The target is CutA, a divalent-cation tolerance protein from Actinomycetes, and the binder is a nanobody, the single variable domain of a heavy-chain antibody. All structures and outcomes described here come from computation, and none has been measured.

The target sequence, which may be one domain of the protein: MSDQLCTVTITAESAEWLAGFIRGLVSNRLAACGNVIPAVRSIYAWDGEVQDDPEALALIHTRAEHVAAIVARADAEHPYDTPQVLAMPITESHPGYRQWVIDQTEPLSDAATR

The starting nanobody sequence: QVQLVESGGGSVQAGGSLRLSCAASGSTSSIKTMAWFRQAPGKGREGVAVIGKRPYYADAVKGRFTISQDNAKNTLYLQMNSLKPEDTAMYYCAARDSRNVPGLLLRESRFAYWGQGTQVTVSS

Predicted starting complex, target first:
Amino acid sequence: MSDQLCTVTITAESAEWLAGFIRGLVSNRLAACGNVIPAVRSIYAWDGEVQDDPEALALIHTRAEHVAAIVARADAEHPYDTPQVLAMPITESHPGYRQWVIDQTEPLSDAATR
Amino acid sequence: QVQLVESGGGSVQAGGSLRLSCAASGSTSSIKTMAWFRQAPGKGREGVAVIGKRPYYADAVKGRFTISQDNAKNTLYLQMNSLKPEDTAMYYCAARDSRNVPGLLLRESRFAYWGQGTQVTVSS
Repeated sequence: MSDQLCTVTITAESAEWLAGFIRGLVSNRLAACGNVIPAVRSIYAWDGEVQDDPEALALIHTRAEHVAAIVARADAEHPYDTPQVLAMPITESHPGYRQWVIDQTEPLSDAATR
Repeated sequence: QVQLVESGGGSVQAGGSLRLSCAASGSTSSIKTMAWFRQAPGKGREGVAVIGKRPYYADAVKGRFTISQDNAKNTLYLQMNSLKPEDTAMYYCAARDSRNVPGLLLRESRFAYWGQGTQVTVSS
């Protein structure tokens, strides 16, 4: 249960902002890593019109128990009013990679004893 | 109805500073977000800075420009330091009455109210 993994997706205007955000998560052991895709097209409705905006996308791999903290951090730091921050459970993984993600993140029970 | 009036533009040498002001009047309680845009001759209008949940800046001005609001949120400011010739443009104040914008904040289409602009000219 505490070892359930998730990928969190975040979009932003700036790939550099996403890289900085991920750096902070990794430094605080809230995430094991993140990938930044520097160019995506975001298609959505706004004010009755379909938009087509250039953005960047982050894929962040971590423990499910850290998703709430990542959402809160994004809410506090993200430049958008309503940023995309979505979590998807990882149901299957390479076992060595799974263990590496666990090893690179701080479990909540261990953080509480510090 | 919201009216926006910019002031504080002028001519300055490179490296200098200017402070722009935007006075809002009318139904100002409906304003949720304010921003600065600029338009250089022959170019499209581009976002400079916005105050949403927090200040956000275009890359070209980050670290040099500071957006701020007065306590009543009826006056928006742009402190422009270390000015460069490429900052030469007509500067516009803009406002919107919606807060929860999903996605890009500094898009022209996000803003309903516009001032007439104030000219900033930076000579080398």

Residues are numbered sequentially along each chain, not by an antibody scheme. The site on CutA spans strand residues S42, Y44, W46, Q51 and D53 to E55, helical residues D75 to E77, and loop residues E13, D47 and H78 to T82. It mixes aromatic rings with many carboxylates.

The nanobody starts with K53, R54 and Y56 of its CDR2 loop against the target's D75 to D81 stretch and E13. Its CDR3 loop lays nonpolar side chains on the target's W46 and Y80 and pairs arginines with the target's D53 and D81. Each step alters the best design so far, called the parent.

If N100→Q and R107→K are applied to CDR3, binding is predicted to go up. The binder's N100 only grazes the target, whereas the longer glutamine hydrogen-bonds to the target's T82 and, through the backbone, to W46. K107 keeps the salt bridge to the target's D53, packs against that residue and adds a hydrogen bond to Q51. Nearby, the binder's R99 gains a salt bridge to the target's D47. This richer polar network probably accounts for the gain, and both changes pass into the new parent.

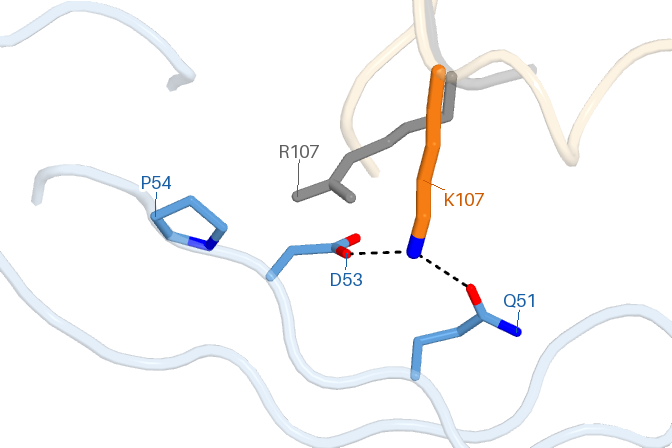
R107→K beside the target's Q51, D53 and P54, with the old side chain in gray, the new one in orange and target residues in blue. Each close-up shows one of several predicted models, with close polar atoms joined by dashes; some don't hold up in repeat predictions, and the text doesn't count them.

When G103→Y and L105→M are modeled in CDR3, the complex is destabilized. Tyrosine reaches the target's S42 and Y44 from a position where glycine makes little contact, and methionine extends the leucine's packing from the target's Y80 to D81. However, the binder's K53, Q100 and V101 lose hydrogen bonds involving backbone atoms. The new packing may come at a price in loop geometry, and the parent is kept.

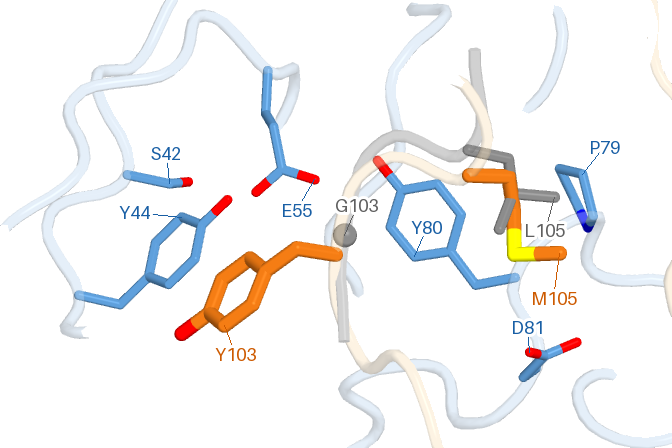
G103→Y and L105→M near the target's S42, Y44, Y80 and D81.

Binding is evaluated for L105→P with K107→R, a pair predicted to hurt it severely. The variant has no reliable pose, so its contacts cannot be read. Arginine at 107 is already compatible with a pose in the starting design, which casts suspicion on proline. It replaces the leucine resting on the target's Y80, removes a backbone NH and restricts the loop.

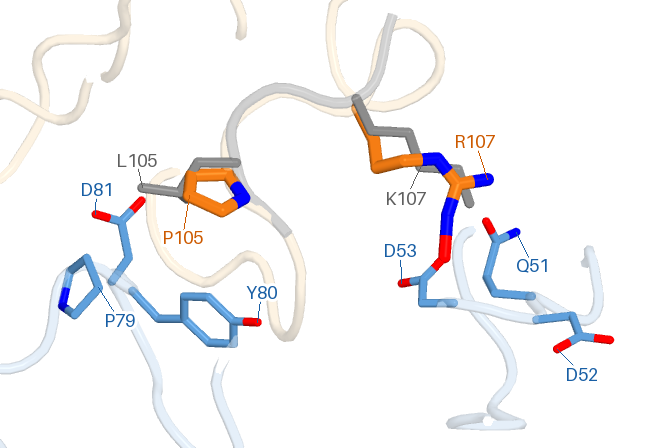
L105→P and K107→R near the target's Q51, D53, Y80 and D81.

With P102→G and L104→E, the predicted affinity stays about where it is. Glycine gives up the proline's packing on the target's Y44 and W46 but makes a backbone hydrogen bond to Y44. Glutamate still touches the target's E13, at the cost of bringing like charges together. Contacts elsewhere are both made and broken, so gains and losses may cancel. Neither change is adopted.

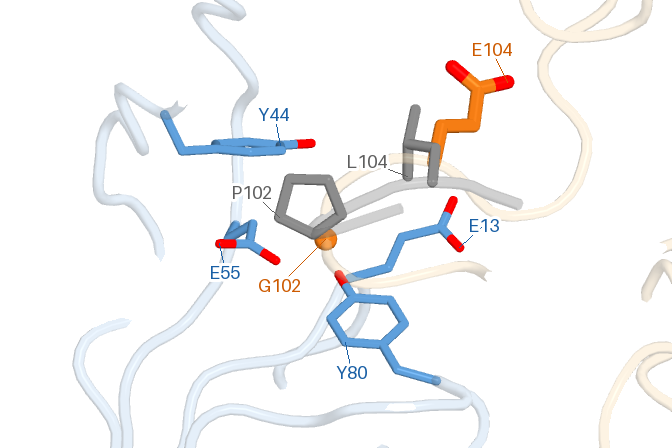
P102→G and L104→E near the target's E13, Y44 and Y80, with the old binder laid onto the new pose.

The computed effect of G103→H and L105→V on binding is detrimental. Histidine packs against the target's Y44 and hydrogen-bonds to E55, while valine retains contact with Y80. In exchange, the binder's Q100 and V101 lose backbone hydrogen bonds to the target's W46 and T82, and its P102 leaves Y44. The new contacts apparently fail to repay this disturbance, and the parent stands.

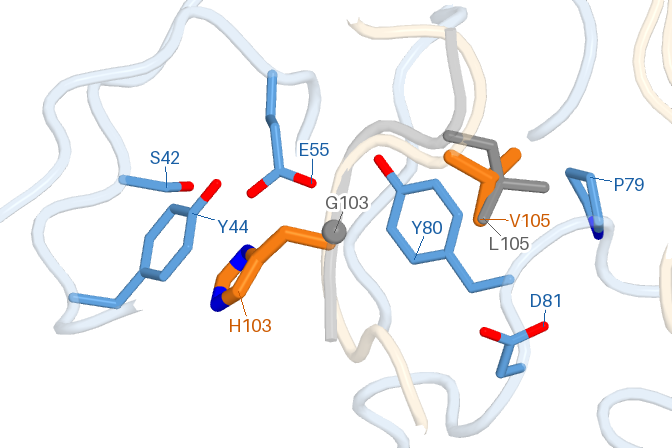
G103→H and L105→V near the target's Y44, E55 and Y80.

Against the target, the form carrying K53→H in CDR2 and K107→F in CDR3 is predicted to perform far worse than the parent. No dependable pose emerges. In the parent, the binder's K53 forms a salt bridge with the target's D75 and hydrogen-bonds to the backbone of D75 and Y80, while K107 pairs with the target's D53. Mostly neutral histidine and nonpolar phenylalanine are poor substitutes for these charges, and either loss could be responsible.

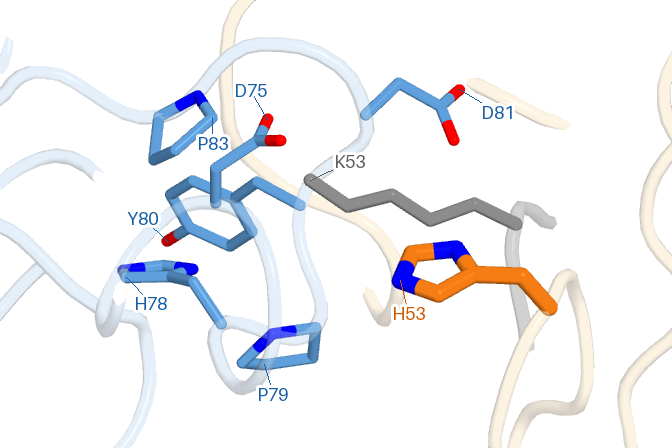
K53→H near the target's D75, Y80 and D81.

If Q100→F and G103→L are introduced, binding is expected to drop steeply. The variant cannot be placed on the target with confidence. Phenylalanine has no polar group to replace the glutamine's hydrogen bond to the target's T82, and leucine puts a branched side chain where the loop has had none. The two costs cannot be separated.

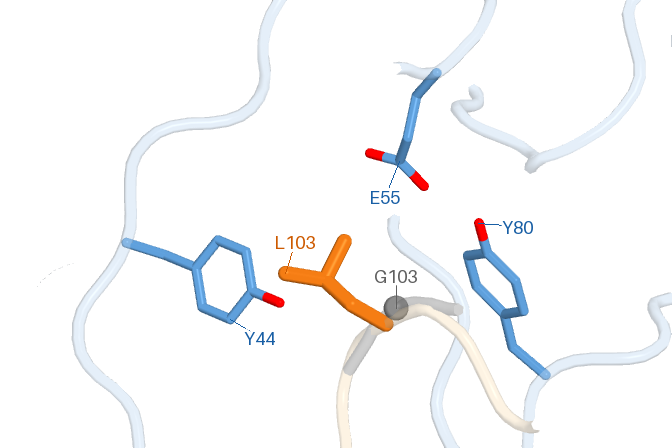
G103→L near the target's Y44, E55 and Y80.

When K53→I is modeled with G103→L, the complex is strongly destabilized. Again there is no trustworthy pose. Isoleucine can neither pair with the target's D75 nor donate side-chain hydrogen bonds to the backbone there. Leucine at the binder's 103 is shared with the previous step, however, so the loss cannot be assigned to the missing lysine alone.

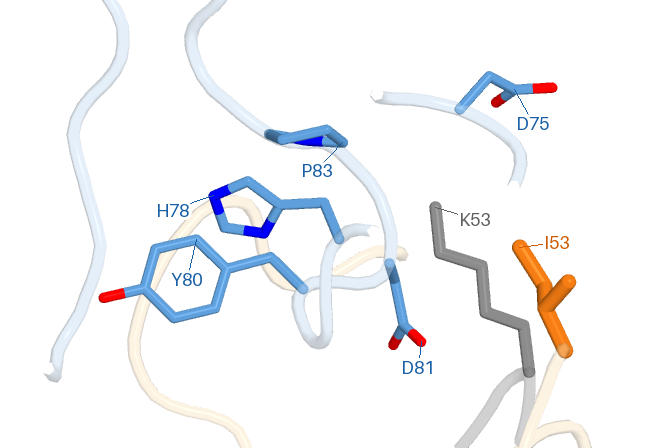
K53→I near the target's D75, H78 and Y80.

Binding is next evaluated for R99→Y and L104→F in CDR3, which are predicted to do it great harm. The pose is too uncertain to interpret. Tyrosine forfeits the arginine's salt bridge to the target's D47. Phenylalanine brings a rigid ring to the spot where leucine lies against the target's E13 and D53, acidic neighbors that probably offer it little.

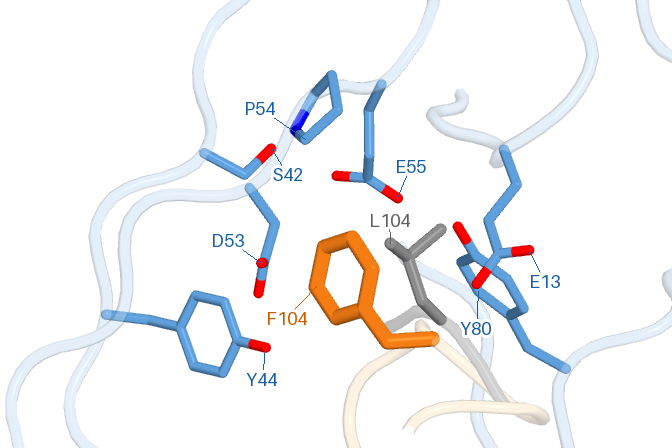
L104→F near the target's E13, D53 and Y80.

With K53→T and R99→K, the modeled affinity falls. Threonine, short and uncharged, makes no lasting contact where lysine held the target's D75. The new K99 keeps a positive charge but loses the salt bridge to the target's D47 and merely brushes D81, a sign that reach and shape may matter as well as charge. The binder's R54 picks up a hydrogen bond to the target's D75 backbone, apparently too little to compensate. The parent remains.

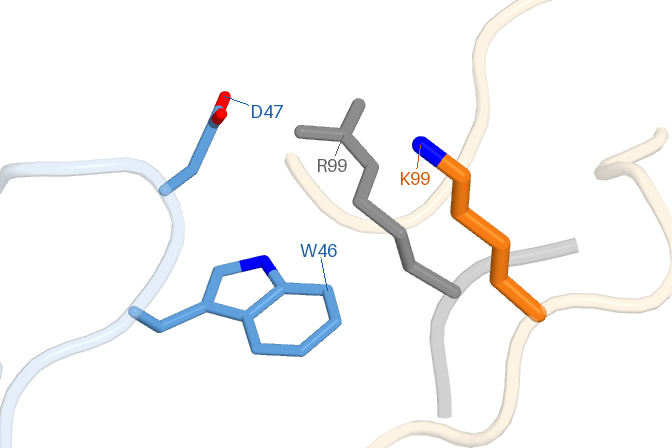
R99→K near the target's W46 and D47.

The predicted effect of L105→M and R110→H in CDR3 is favorable. Methionine again covers the target's Y80 and D81. Histidine surrenders the arginine's salt bridge to the target's D53, but keeps the hydrogen bond to Y44 and packs against both Y44 and W46. A polar ring plausibly suits this aromatic patch, especially with the binder's K107 still serving the aspartate. The binder's K53 and R99 gain packing on the target's D81 and W46, respectively.

The hydrogen bonds lost with G103→Y and L105→M are lost here too, so they cannot by themselves explain that earlier setback. M105 and H110 enter the parent together.

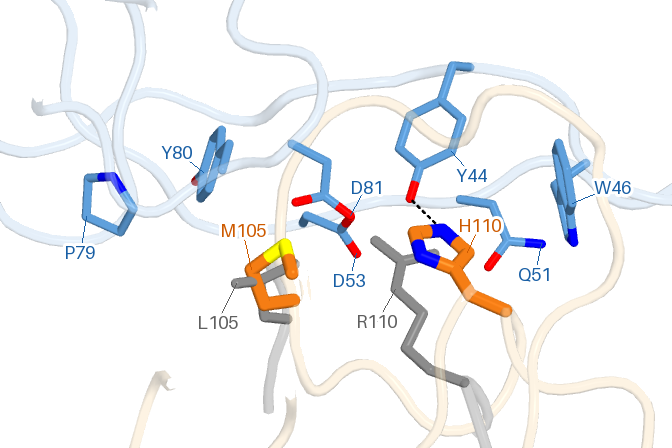
L105→M and R110→H near the target's Y44, W46, D53, Y80 and D81.

Against the target, the K107→Y, H110→F form is predicted to fare much worse than the parent. It finds no convincing pose. Tyrosine removes the charge that pairs with the target's D53, and phenylalanine keeps a ring but cannot hydrogen-bond to the target's Y44. Aromatic bulk alone seems insufficient along these strands.

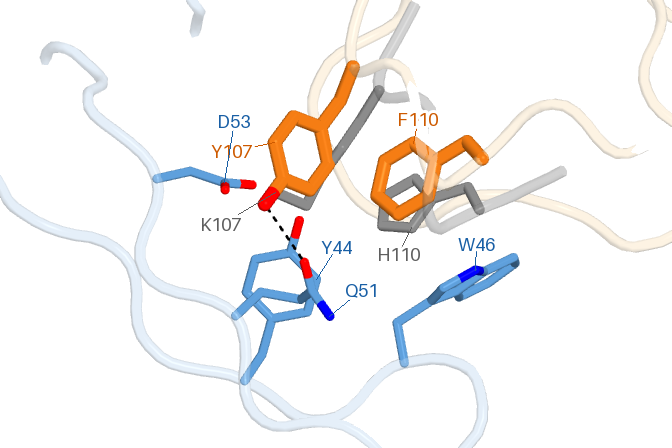
K107→Y and H110→F near the target's Y44, W46, Q51 and D53.

If R99→Y and K107→R are made together, predicted binding goes down sharply. Arginine at 107 preserves the salt bridge to the target's D53 and hydrogen-bonds to Q51. Tyrosine at 99 holds no stable contact, where arginine both lay against the target's W46 and paired with D47. The contacts point to position 99, although a cost from R107 is not excluded.

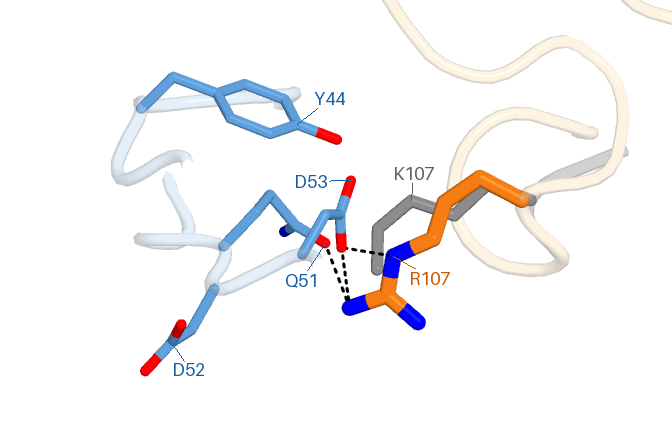
K107→R near the target's Q51 and D53.

When L104→W and M105→H are modeled, the complex is greatly destabilized. Tryptophan trades the leucine's contact with the target's Y80 for packing and a hydrogen bond at P54. Histidine adds hydrogen bonds to the target's backbone from P79 to D81, while the binder's R96 loses its salt bridge to D81. These contacts do not explain so large a decline, though strain or the burial of polar groups might.

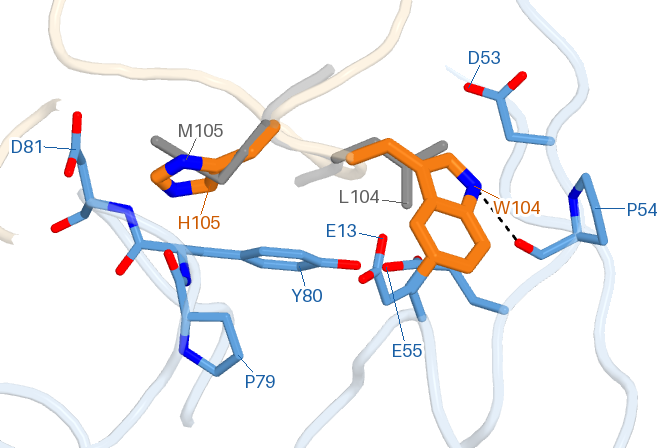
L104→W and M105→H near the target's E13, P54, P79, Y80 and D81.

Binding is evaluated for T33→H in CDR1 with K107→Y, and the prediction is that it suffers badly. No credible pose is obtained. The binder's T33 lies only at the fringe of the target's D81, whereas K107 makes the salt bridge to the target's D53. Losing that charge is the likelier cause, in keeping with the other aromatic replacements at 107, but histidine could also disturb the nanobody itself.

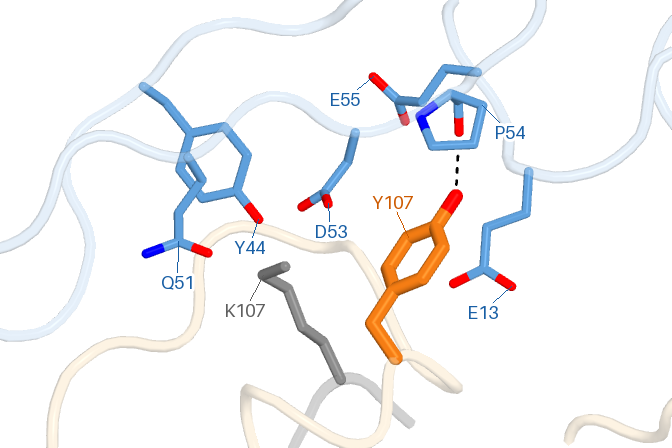
K107→Y near the target's Y44, Q51 and D53.

With G103→V and L104→E, the expected affinity falls a long way. Valine gains packing on the target's S42, Y44 and E55, but glutamate loses the leucine's packing and sits close to the like charges of the target's E13 and D53. Repulsion is a reasonable inference. Since the same glutamate is tolerated alongside P102→G, its cost may depend on loop flexibility, or the branched valine may share the blame.

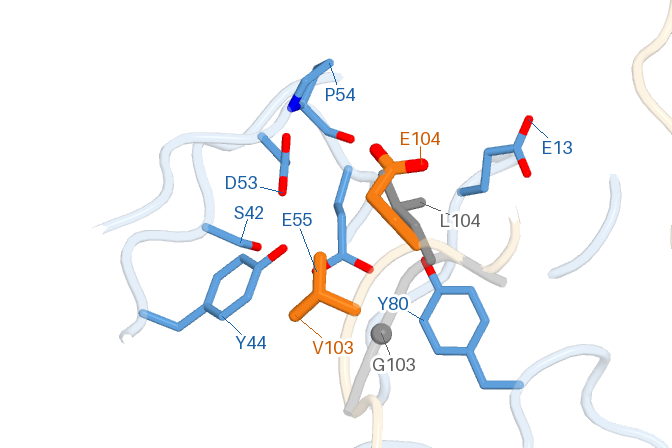
G103→V and L104→E near the target's E13, Y44, D53 and E55.

The computed effect of K53→Y and Y56→D in CDR2 is strongly detrimental. The variant lacks a well-defined pose. The first change removes the lysine that engages the target's D75 and D81. The second replaces a ring that rests on the target's P79 and hydrogen-bonds to E13 with a short carboxylate. Both make the loop less complementary in charge to an acidic surface.

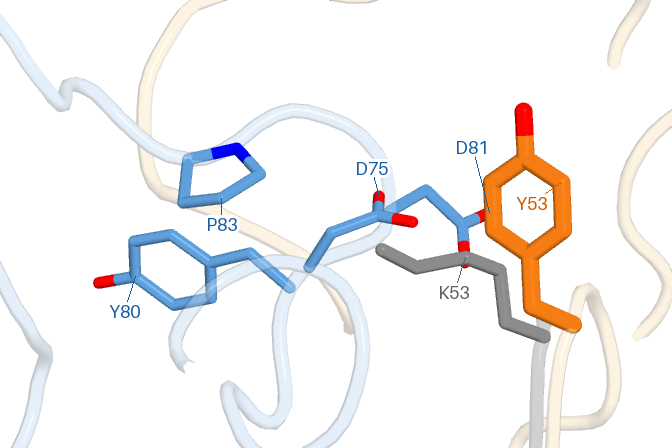
K53→Y near the target's D75, Y80 and D81, with the variant laid onto the earlier design's pose.

Against the target, the G103→Y, L104→R form is predicted to perform better than the parent. Tyrosine packs against the target's S42 and Y44. Arginine keeps the leucine's packing on the target's E13 and Y80 and adds a salt bridge to E13, combining a long aliphatic stem with a complementary charge. The binder's P102 gains contact with the target's T82, while its R96 loses the salt bridge to D81.

Y103 makes the same contacts in the earlier, unfavorable pairing with L105→M, so its value may depend on its neighbors, or arginine may supply the gain. Both changes are carried forward.

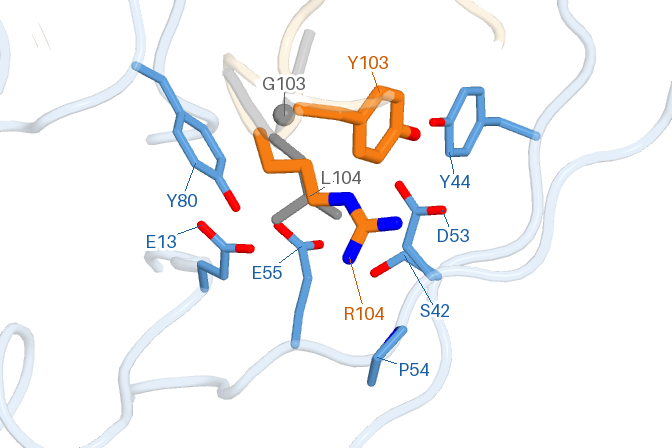
G103→Y and L104→R near the target's E13, S42, Y44 and Y80.

If Y103→P and S109→M are applied to CDR3, binding is predicted to go down drastically. The model settles on no reliable pose. Proline removes the ring lying on the target's S42 and Y44 and constrains the loop. Methionine replaces a small serine that hydrogen-bonds to the target's Q51 and, through the backbone, to W46. Either could unseat the loop, and the parent is retained.

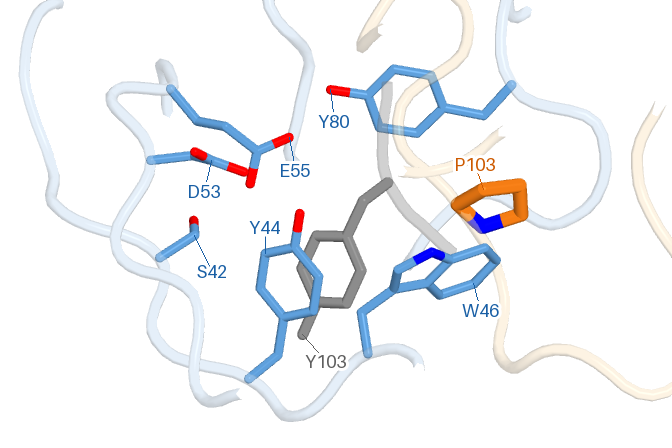
Y103→P near the target's S42, Y44 and W46.

The best design overall carries N100→Q, G103→Y, L104→R, L105→M, R107→K and R110→H, all in CDR3. It is predicted to bind far better than the starting nanobody, with moderate confidence in the modeled interface.

Its sequence is: QVQLVESGGGSVQAGGSLRLSCAASGSTSSIKTMAWFRQAPGKGREGVAVIGKRPYYADAVKGRFTISQDNAKNTLYLQMNSLKPEDTAMYYCAARDSRQVPYRMLKESHFAYWGQGTQVTVSS

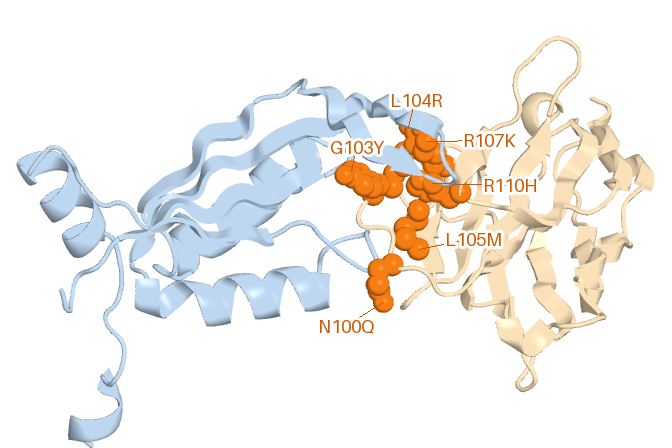
The final complex, with the target in pale blue, the binder in pale orange and the side chains that differ from the start as orange spheres.

Because the changes come in pairs, preferences at single positions are inferences. The predictions favor long, positively charged side chains facing the target's carboxylates: the binder's K53 at D75, R99 at D47, R104 at E13 and K107 at D53. They favor rings or flexible packing groups on the target's cyclic side chains, with the binder's H110 on Y44 and W46, Y103 on Y44, V101 on W46, M105 on Y80 and Y56 on P79. Hydrogen bonds complete the fit, from the binder's Q100 to T82, S109 to Q51 and R54 to the backbone around A76.

The predictions disfavor uncharged replacements at the binder's 53, 99 and 107, proline at 103 or 105, and branched aliphatic residues at 103. At 104, large aromatics fare poorly and an acid brings no gain. Extra contacts alone do not ensure better predicted binding, and the favored designs match the site's charges while covering its rings.